# A minibinder on the helix and strand edge of THEM4

The binder covered a surface of the acyl-coenzyme A thioesterase THEM4 where a loop, a helix and an exposed β-strand come together. Outcomes and structures alike were computed, not measured in experiments.

Target sequence: MCFCCGPRNPVGLKLTFETLPDGRMRTYWTPRPEHQGFKEIVHGGLVATLMDEVMIRLLHALGIRAVTAELSTRFLRPLRTGKRYRFESRLLEDKGRVVTAEAEGFDEESGERVARGSAKCVRVRGPSAS

Starting sequence of the 83-residue minibinder: GEFEAFVAQNAEFFERKAAALAAALGEGGDEVKTETTSDLKKENGLWVYTMTIKLTSGSNSAEMTMRVTEDNEVTIKQDPDFG

Structure prediction before any mutation:
């Protein structure tokens, strides 16, 4: 059983996710003051949550049922409340049982990359035991 | 310092995922038992913090690890076994 923090998390981020024509997933986020961890810097746990979510939503949109076995995030620059960020994910590799996705976050105004990450997921055999 | 705060923020996310997994493991009604360990050491000149949470509930189990490095990388692994 895979548990995602998105729609089942009462304090989760209520973001709109968009599938792009090339198969990538995208969302935008303008963190609010309550999302800060320290001095208007966004809480690292929320950044990790969004990275995880944008990759899981990607797999779901592609019809891939999988559980995350490994989630890695590299924090490149602090995110600031009040600024608009763009997060995008893409399928990196599909080896059948193991599926890998990656995601990147950008400051939408400057274009600077603020985070990057990857998820290694294991495909779940569906309940279609026919 | 900064590393400790970074670890704490990511540990919050990690512990939320562990709580969700514990709830899933305990759906059969058995008590969920939790063991938490941590380690802090230098690897290649950088501090690395690791937290491991082991969960058991009847025949269900899981092991989760979080690894946080001083150069701002966070890795979370999970390996549930619904027996």

The binder's first helix lay across target loop residue H43 and the helical stretch from G44 to D52. Its fourth strand ran antiparallel to the target strand, with backbone hydrogen bonds to target A69, L71, T73 and F75. Each step was compared with the parent sequence, meaning the best design up to that point. All mutations are in the binder.

## 1. Q9E

With Q9E, in the first helix, computed binding went up sharply. Like the glutamine, the glutamate rested against target H43 and hydrogen-bonded to the backbone of target G44, so the contacts alone did not explain the gain. G44 begins a helix, however, and the free backbone NH groups at such sites often favor a negatively charged acceptor. The mutation was carried forward.

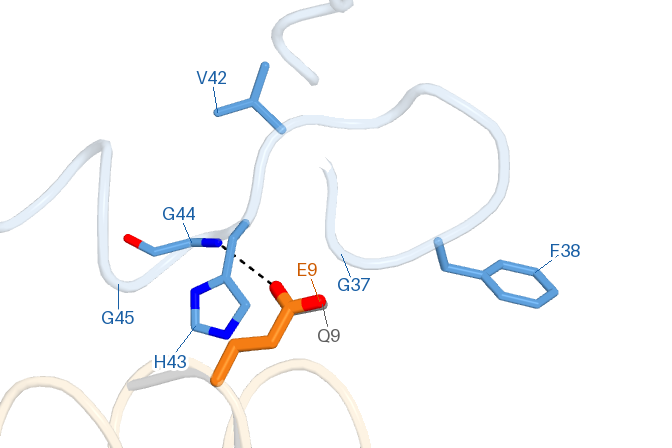
Q9E beside target H43, G44 and G45, with the old side chain gray, the new one orange and target residues blue. In every panel, a dashed line is a polar contact in that particular model; the description keeps to bonds found in a majority of the models.

## 2. A5R

A5R, one helical turn earlier, was predicted to be helpful. The alanine had made no lasting contact with the target, whereas the arginine reached target loop residue F38. Its long aliphatic stem and flat guanidinium group both suit an aromatic ring, and probably extended the interface. R5 joined the parent sequence.

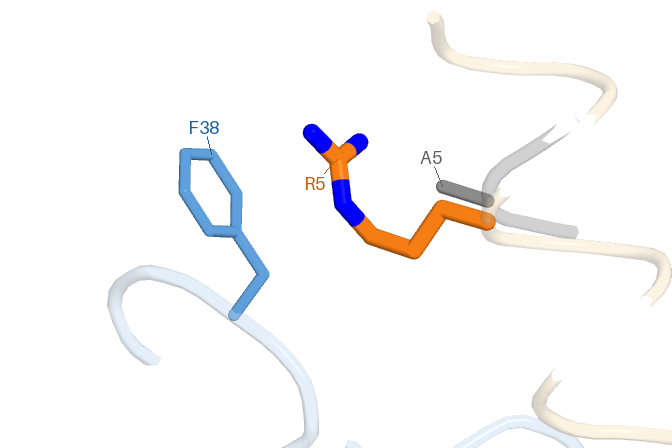
A5R and target F38.

## 3. E12P

Predicted affinity decreased steeply with E12P. The glutamate had leaned on target H43 and hydrogen-bonded to it, and proline did neither. Lacking a backbone NH, proline may also have distorted the first helix. The backbone of binder E9 gained hydrogen bonds to target H43 and G45, but these did not compensate, and E12 was retained.

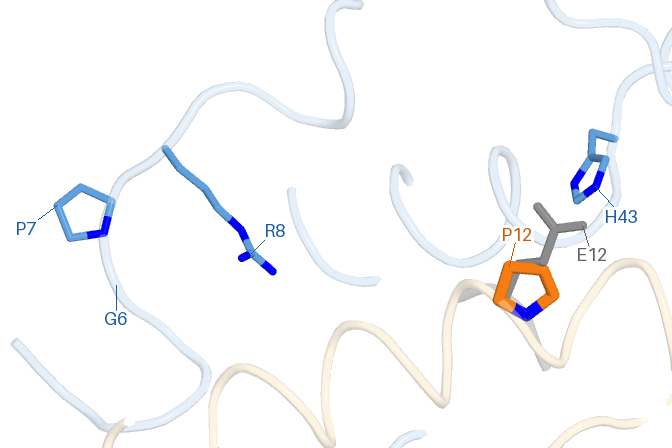
E12P with target G6, P7, R8 and H43.

## 4. E9G

E9G was expected to reduce affinity greatly. Without a side chain, position 9 lost its contact with target H43 and its hydrogen bond to target G44, leaving a backbone hydrogen bond to target G45. That was apparently a poor substitute, and glycine also tends to loosen helices. The parent sequence stood.

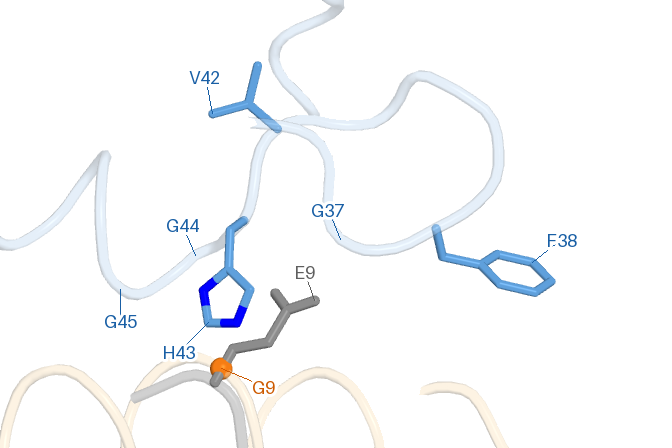
E9G near target H43, G44 and G45.

## 5. R5L and E12D

Together, R5L and E12D left computed binding essentially unchanged. Leucine still lay against target F38, aspartate still touched and hydrogen-bonded to target H43, and binder E9 settled against target G44. This suggested that position 5 needed reach more than charge and that position 12 tolerated a shorter acid, although opposing effects could have cancelled. Neither mutation was kept.

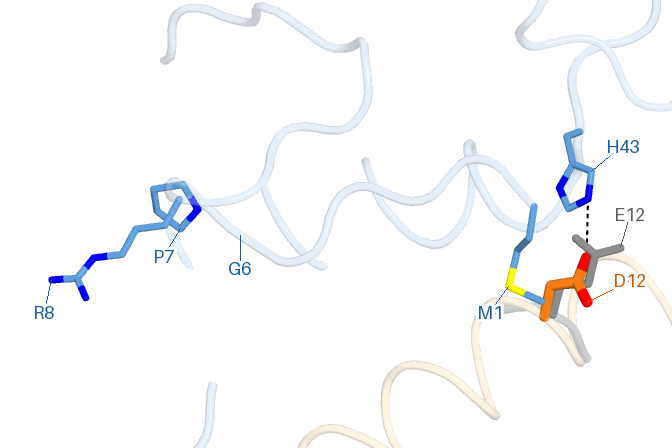
E12D with target M1, G6, P7, R8 and H43.

## 6. E9D

Computed binding went far down with E9D. Aspartate stayed against target H43, gaining a hydrogen bond to it through the binder backbone, but lost the bond to target G44. Binder N10 also parted from target F75, and binder F13 from target D52. The same charge on a side chain one methylene shorter seemed unable to reach G44, so E9 remained.

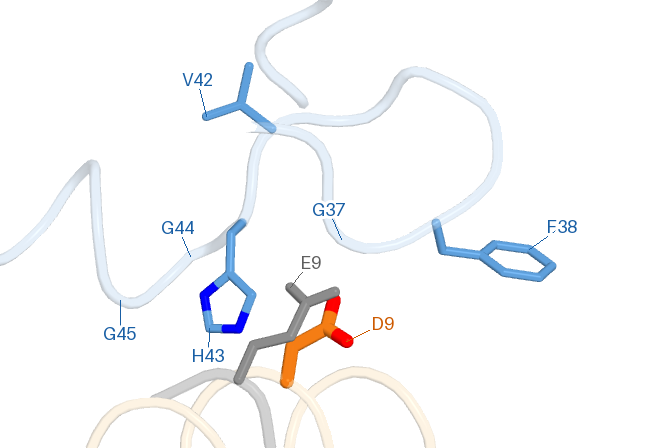
E9D beside target V42, H43 and G44.

## 7. K17R and K77Q

The pair of K17R, in the first helix, and K77Q, in the fourth strand, was predicted to be very harmful. Arginine preserved the salt bridge to target D52, and glutamine still touched target E70, while binder F13 lost contact with D52. These small differences hardly explained the result. Either the bulkier arginine or the loss of a positive charge beside E70 could have been responsible, and both lysines were retained.

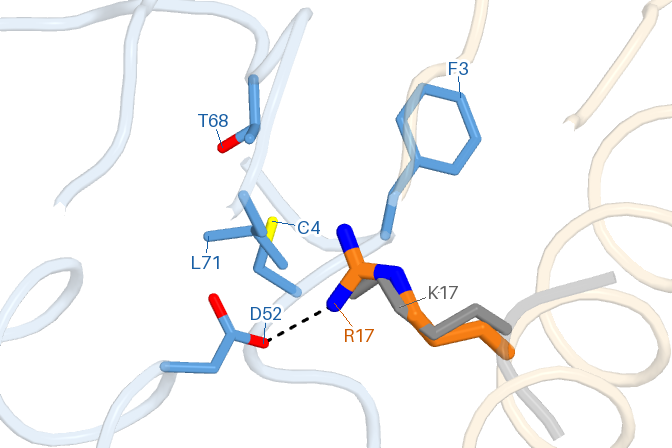
K17R with target F3, C4, D52, T68 and L71.

## 8. F6S

F6S, in the first helix, brought a large decrease in predicted affinity. The phenylalanine had rested against target F75, which the small, polar serine no longer engaged. Binder F13 also came away from target D52. The aromatic pairing probably buried nonpolar surface and helped seat the helix, and F6 stayed.

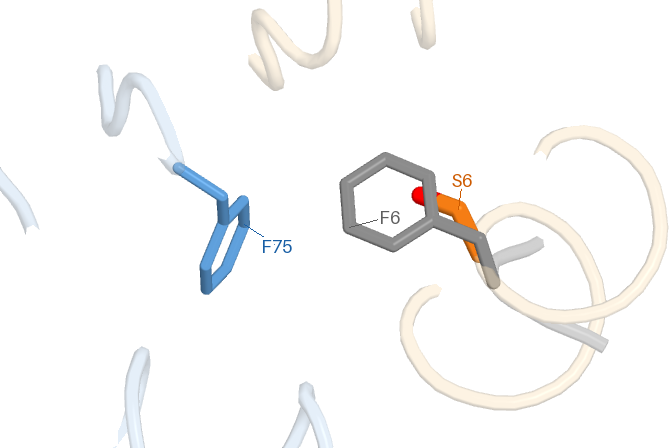
F6S and target F75.

## 9. E4V and D71Q

E4V in the first helix and D71Q in the loop before the fourth strand were jointly predicted to be harmless. Position 4 stayed clear of the target. D71 had formed a salt bridge and a backbone hydrogen bond with target R74, and glutamine lost both; the hydrogen bond from binder T75 to target S72 also disappeared. These polar contacts seemed dispensable, perhaps because water competed for them. The parent sequence was unchanged.

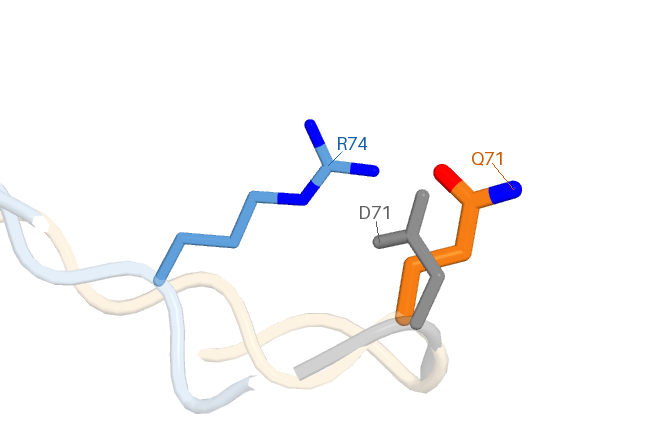
D71Q and target R74.

## 10. E9Q

Predicted affinity decreased when E9Q restored the original glutamine. The contact with target H43 and the hydrogen bond to target G44 survived, although binder N10 lost touch with target F75. Because the two side chains are nearly identical in shape, the comparison again pointed to a benefit from the negative charge. E9 was kept.

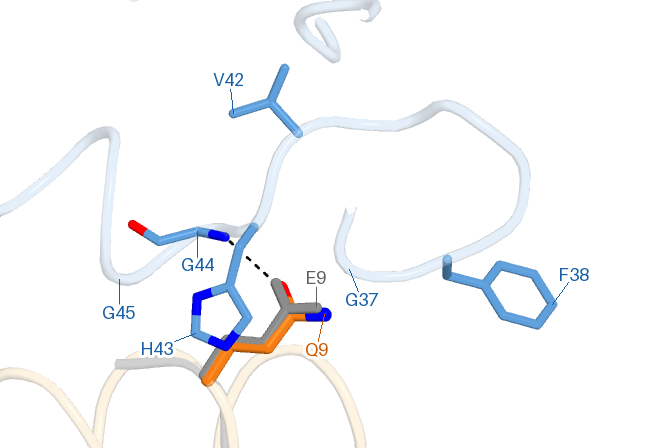
E9Q beside target H43, G44 and G45.

## 11. L40Y

L40Y, in the binder's first strand, made no appreciable difference to computed binding. Neither leucine nor tyrosine made persistent contact with the target, so the added ring and hydroxyl apparently had nothing to act on. The mutation was not adopted.

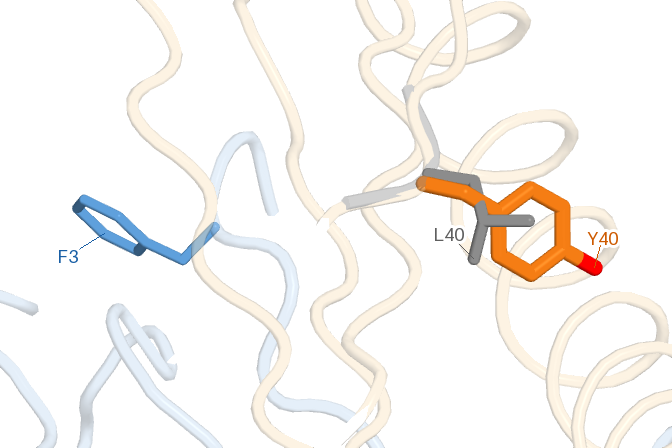
L40Y and target F3.

## 12. Y49Q and I76E

Y49Q in the second strand, combined with I76E in the fourth, was expected to reduce affinity severely, and the variant could not be placed reliably on the target. In the parent sequence, Y49 lay outside the interface and I76 paired through its backbone with target L71. A charge at position 76 may have upset that strand, or losing the tyrosine may have weakened the binder's fold. The two could not be separated, and both mutations were discarded.

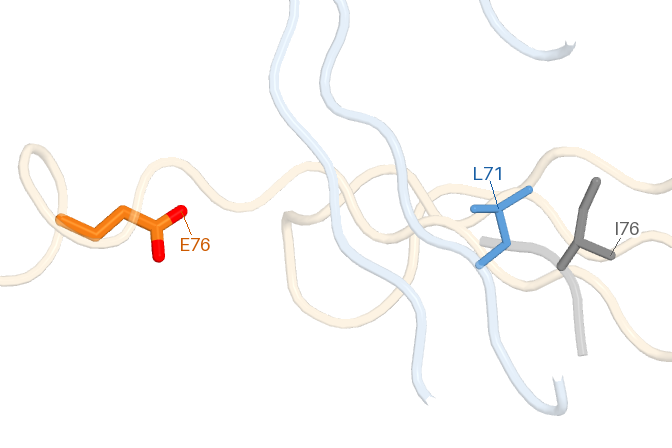
I76E near target L71, with the variant superimposed on the earlier design's position.

## 13. F13E

With F13E, in the first helix, computed binding went down heavily. The phenylalanine had nestled among target G45, A48, T49, D52 and L71, spanning the helix and the strand. Glutamate touched only G45, and binder N10 lost contact with target F75. A carboxylate was presumably ill suited to a largely nonpolar site bordered by an aspartate. F13 was retained.

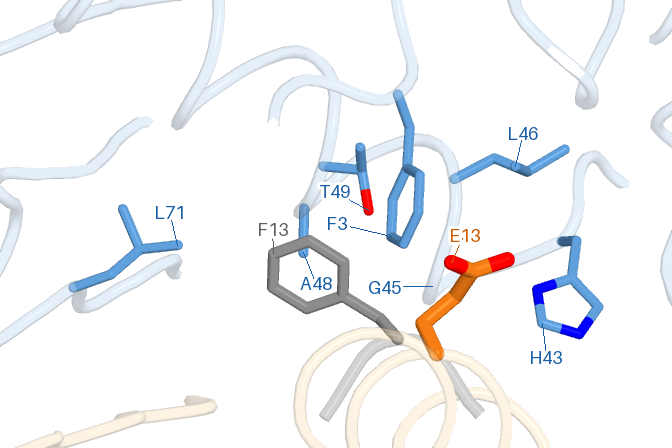
F13E among target G45, A48, T49 and L71.

## 14. E73H and T75I

E73H and T75I, both in the fourth strand, were together expected to enhance affinity. Histidine remained against target R74 and exchanged the glutamate's salt bridge for hydrogen bonds to R74 and target S72. Isoleucine kept the contact with target E70 but gave up the threonine's hydrogen bond to S72, and binder D71 lost its backbone bond to R74.

Histidine may have taken over the polar role at S72 while isoleucine, which favors β-strands, added nonpolar surface. Neither mutation could be credited alone, and both entered the parent sequence.

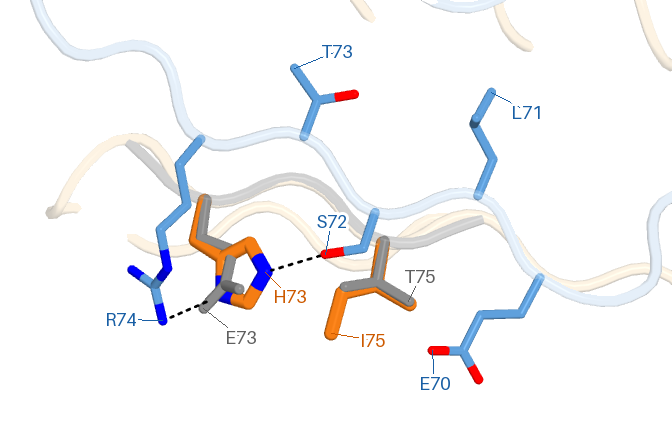
E73H and T75I opposite target E70, L71, S72, T73 and R74.

## 15. E9L

E9L was predicted to be strongly harmful. Leucine still touched target H43, but lost both the close fit against target G44 and the hydrogen bond to its backbone. The contacts of binder N10 with target F75 and binder F13 with target D52 lapsed too. Nonpolar bulk apparently could not replace a long, charged acceptor, and E9 stayed.

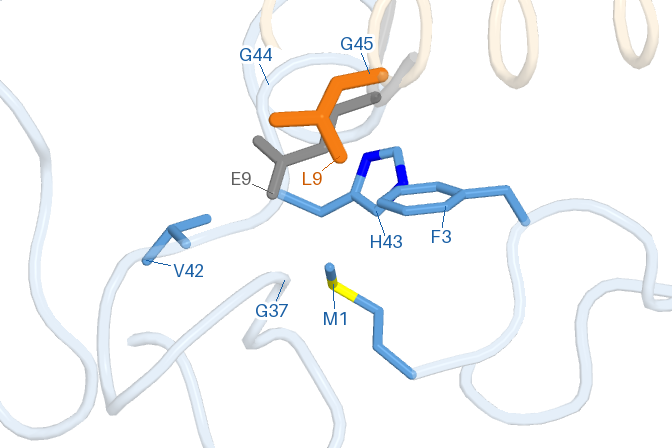
E9L near target V42, H43, G44 and G45.

## 16. F6V

Predicted affinity decreased greatly with F6V. Valine still touched target F75, but binder R5 slipped off target F38 and binder F13 off target D52. Taken with the serine result, this suggested that a large side chain was needed to hold the helix in place. Valine's low helix propensity may have added to the cost. F6 was kept.

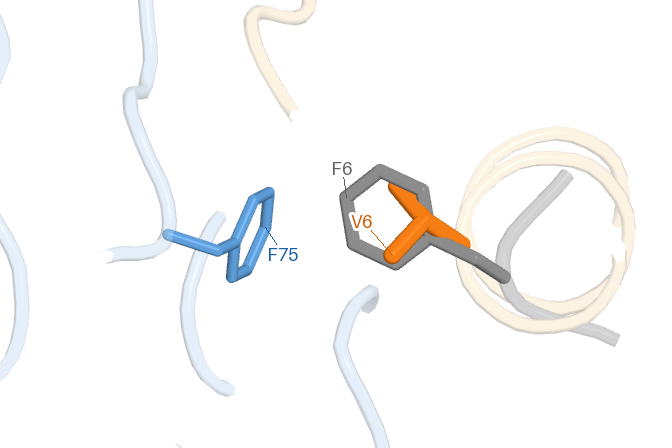
F6V and target F75.

## 17. I75L and I76T

Computed binding went down substantially with I75L and I76T in the fourth strand. Leucine lay against target S72 instead of target E70, while threonine preserved the backbone pairing with target L71. In the binder's helix, N10, E12 and F13 lost close contact with target F75, H43 and A48, respectively. Altered strand side chains may therefore have shifted the helix, though neither mutation could be singled out. Both isoleucines remained.

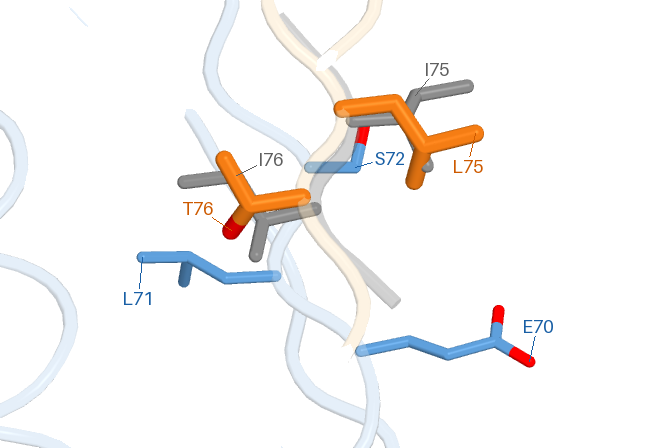
I75L and I76T opposite target E70, L71 and S72.

## 18. F13I

F13I was expected to reduce affinity considerably. Like glutamate at this position, isoleucine touched only target G45, losing target A48, T49, D52 and L71, and binder N10 again left target F75. Hydrophobicity alone was apparently insufficient, and the site seemed to need the length and flat face of the ring. The parent sequence stood.

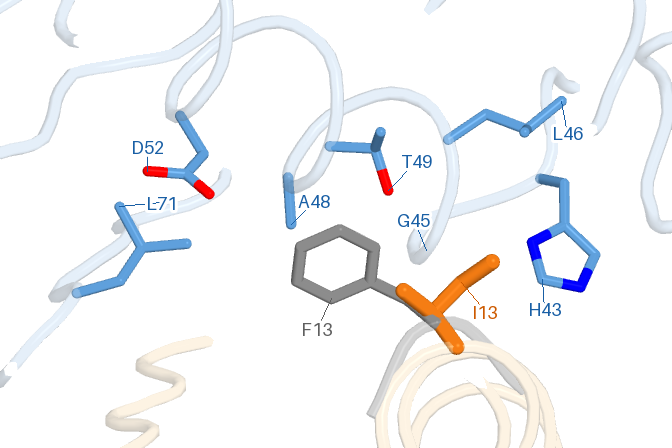
F13I among target G45, A48, T49, D52 and L71.

## What the target favored

The best design came from step 14 and carried A5R, Q9E, E73H and T75I. Its computed binding was far above that of the starting design, and its interface was modelled with confidence.

Final sequence: GEFERFVAENAEFFERKAAALAAALGEGGDEVKTETTSDLKKENGLWVYTMTIKLTSGSNSAEMTMRVTEDNHVIIKQDPDFG

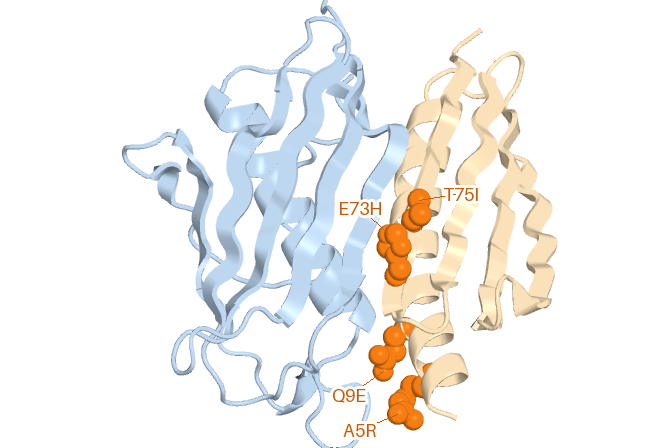
The final complex, with the target pale blue, the binder pale orange and side chains that differ from the start shown as orange spheres.

On the binder's helix, the predictions favored phenylalanine at position 6, against target F75, and at position 13, between the target's helix and L71. They favored glutamate at position 9, apparently for both its charge and its reach to the backbone of target G44. Around these anchors, the preferred arrangement had a side chain long enough to meet target F38 at position 5, an acid beside target H43 at position 12, and lysine at position 17 paired with target D52.

Along the binder's strand, the favored design kept backbone pairing through N72, V74, I76 and Q78. It placed H73 by target S72 and R74, and I75 and K77 against target E70. The evidence for these side chains, as for K17, came only from paired mutations. Positions 4, 40 and 71 appeared tolerant of the substitutions tried.

The predictions argued against smaller or charged replacements for the anchoring phenylalanines, a shorter or neutral residue at position 9, and proline at position 12. They also advised caution with polar residues at position 76, since both variants that carried one had much lower predicted affinity.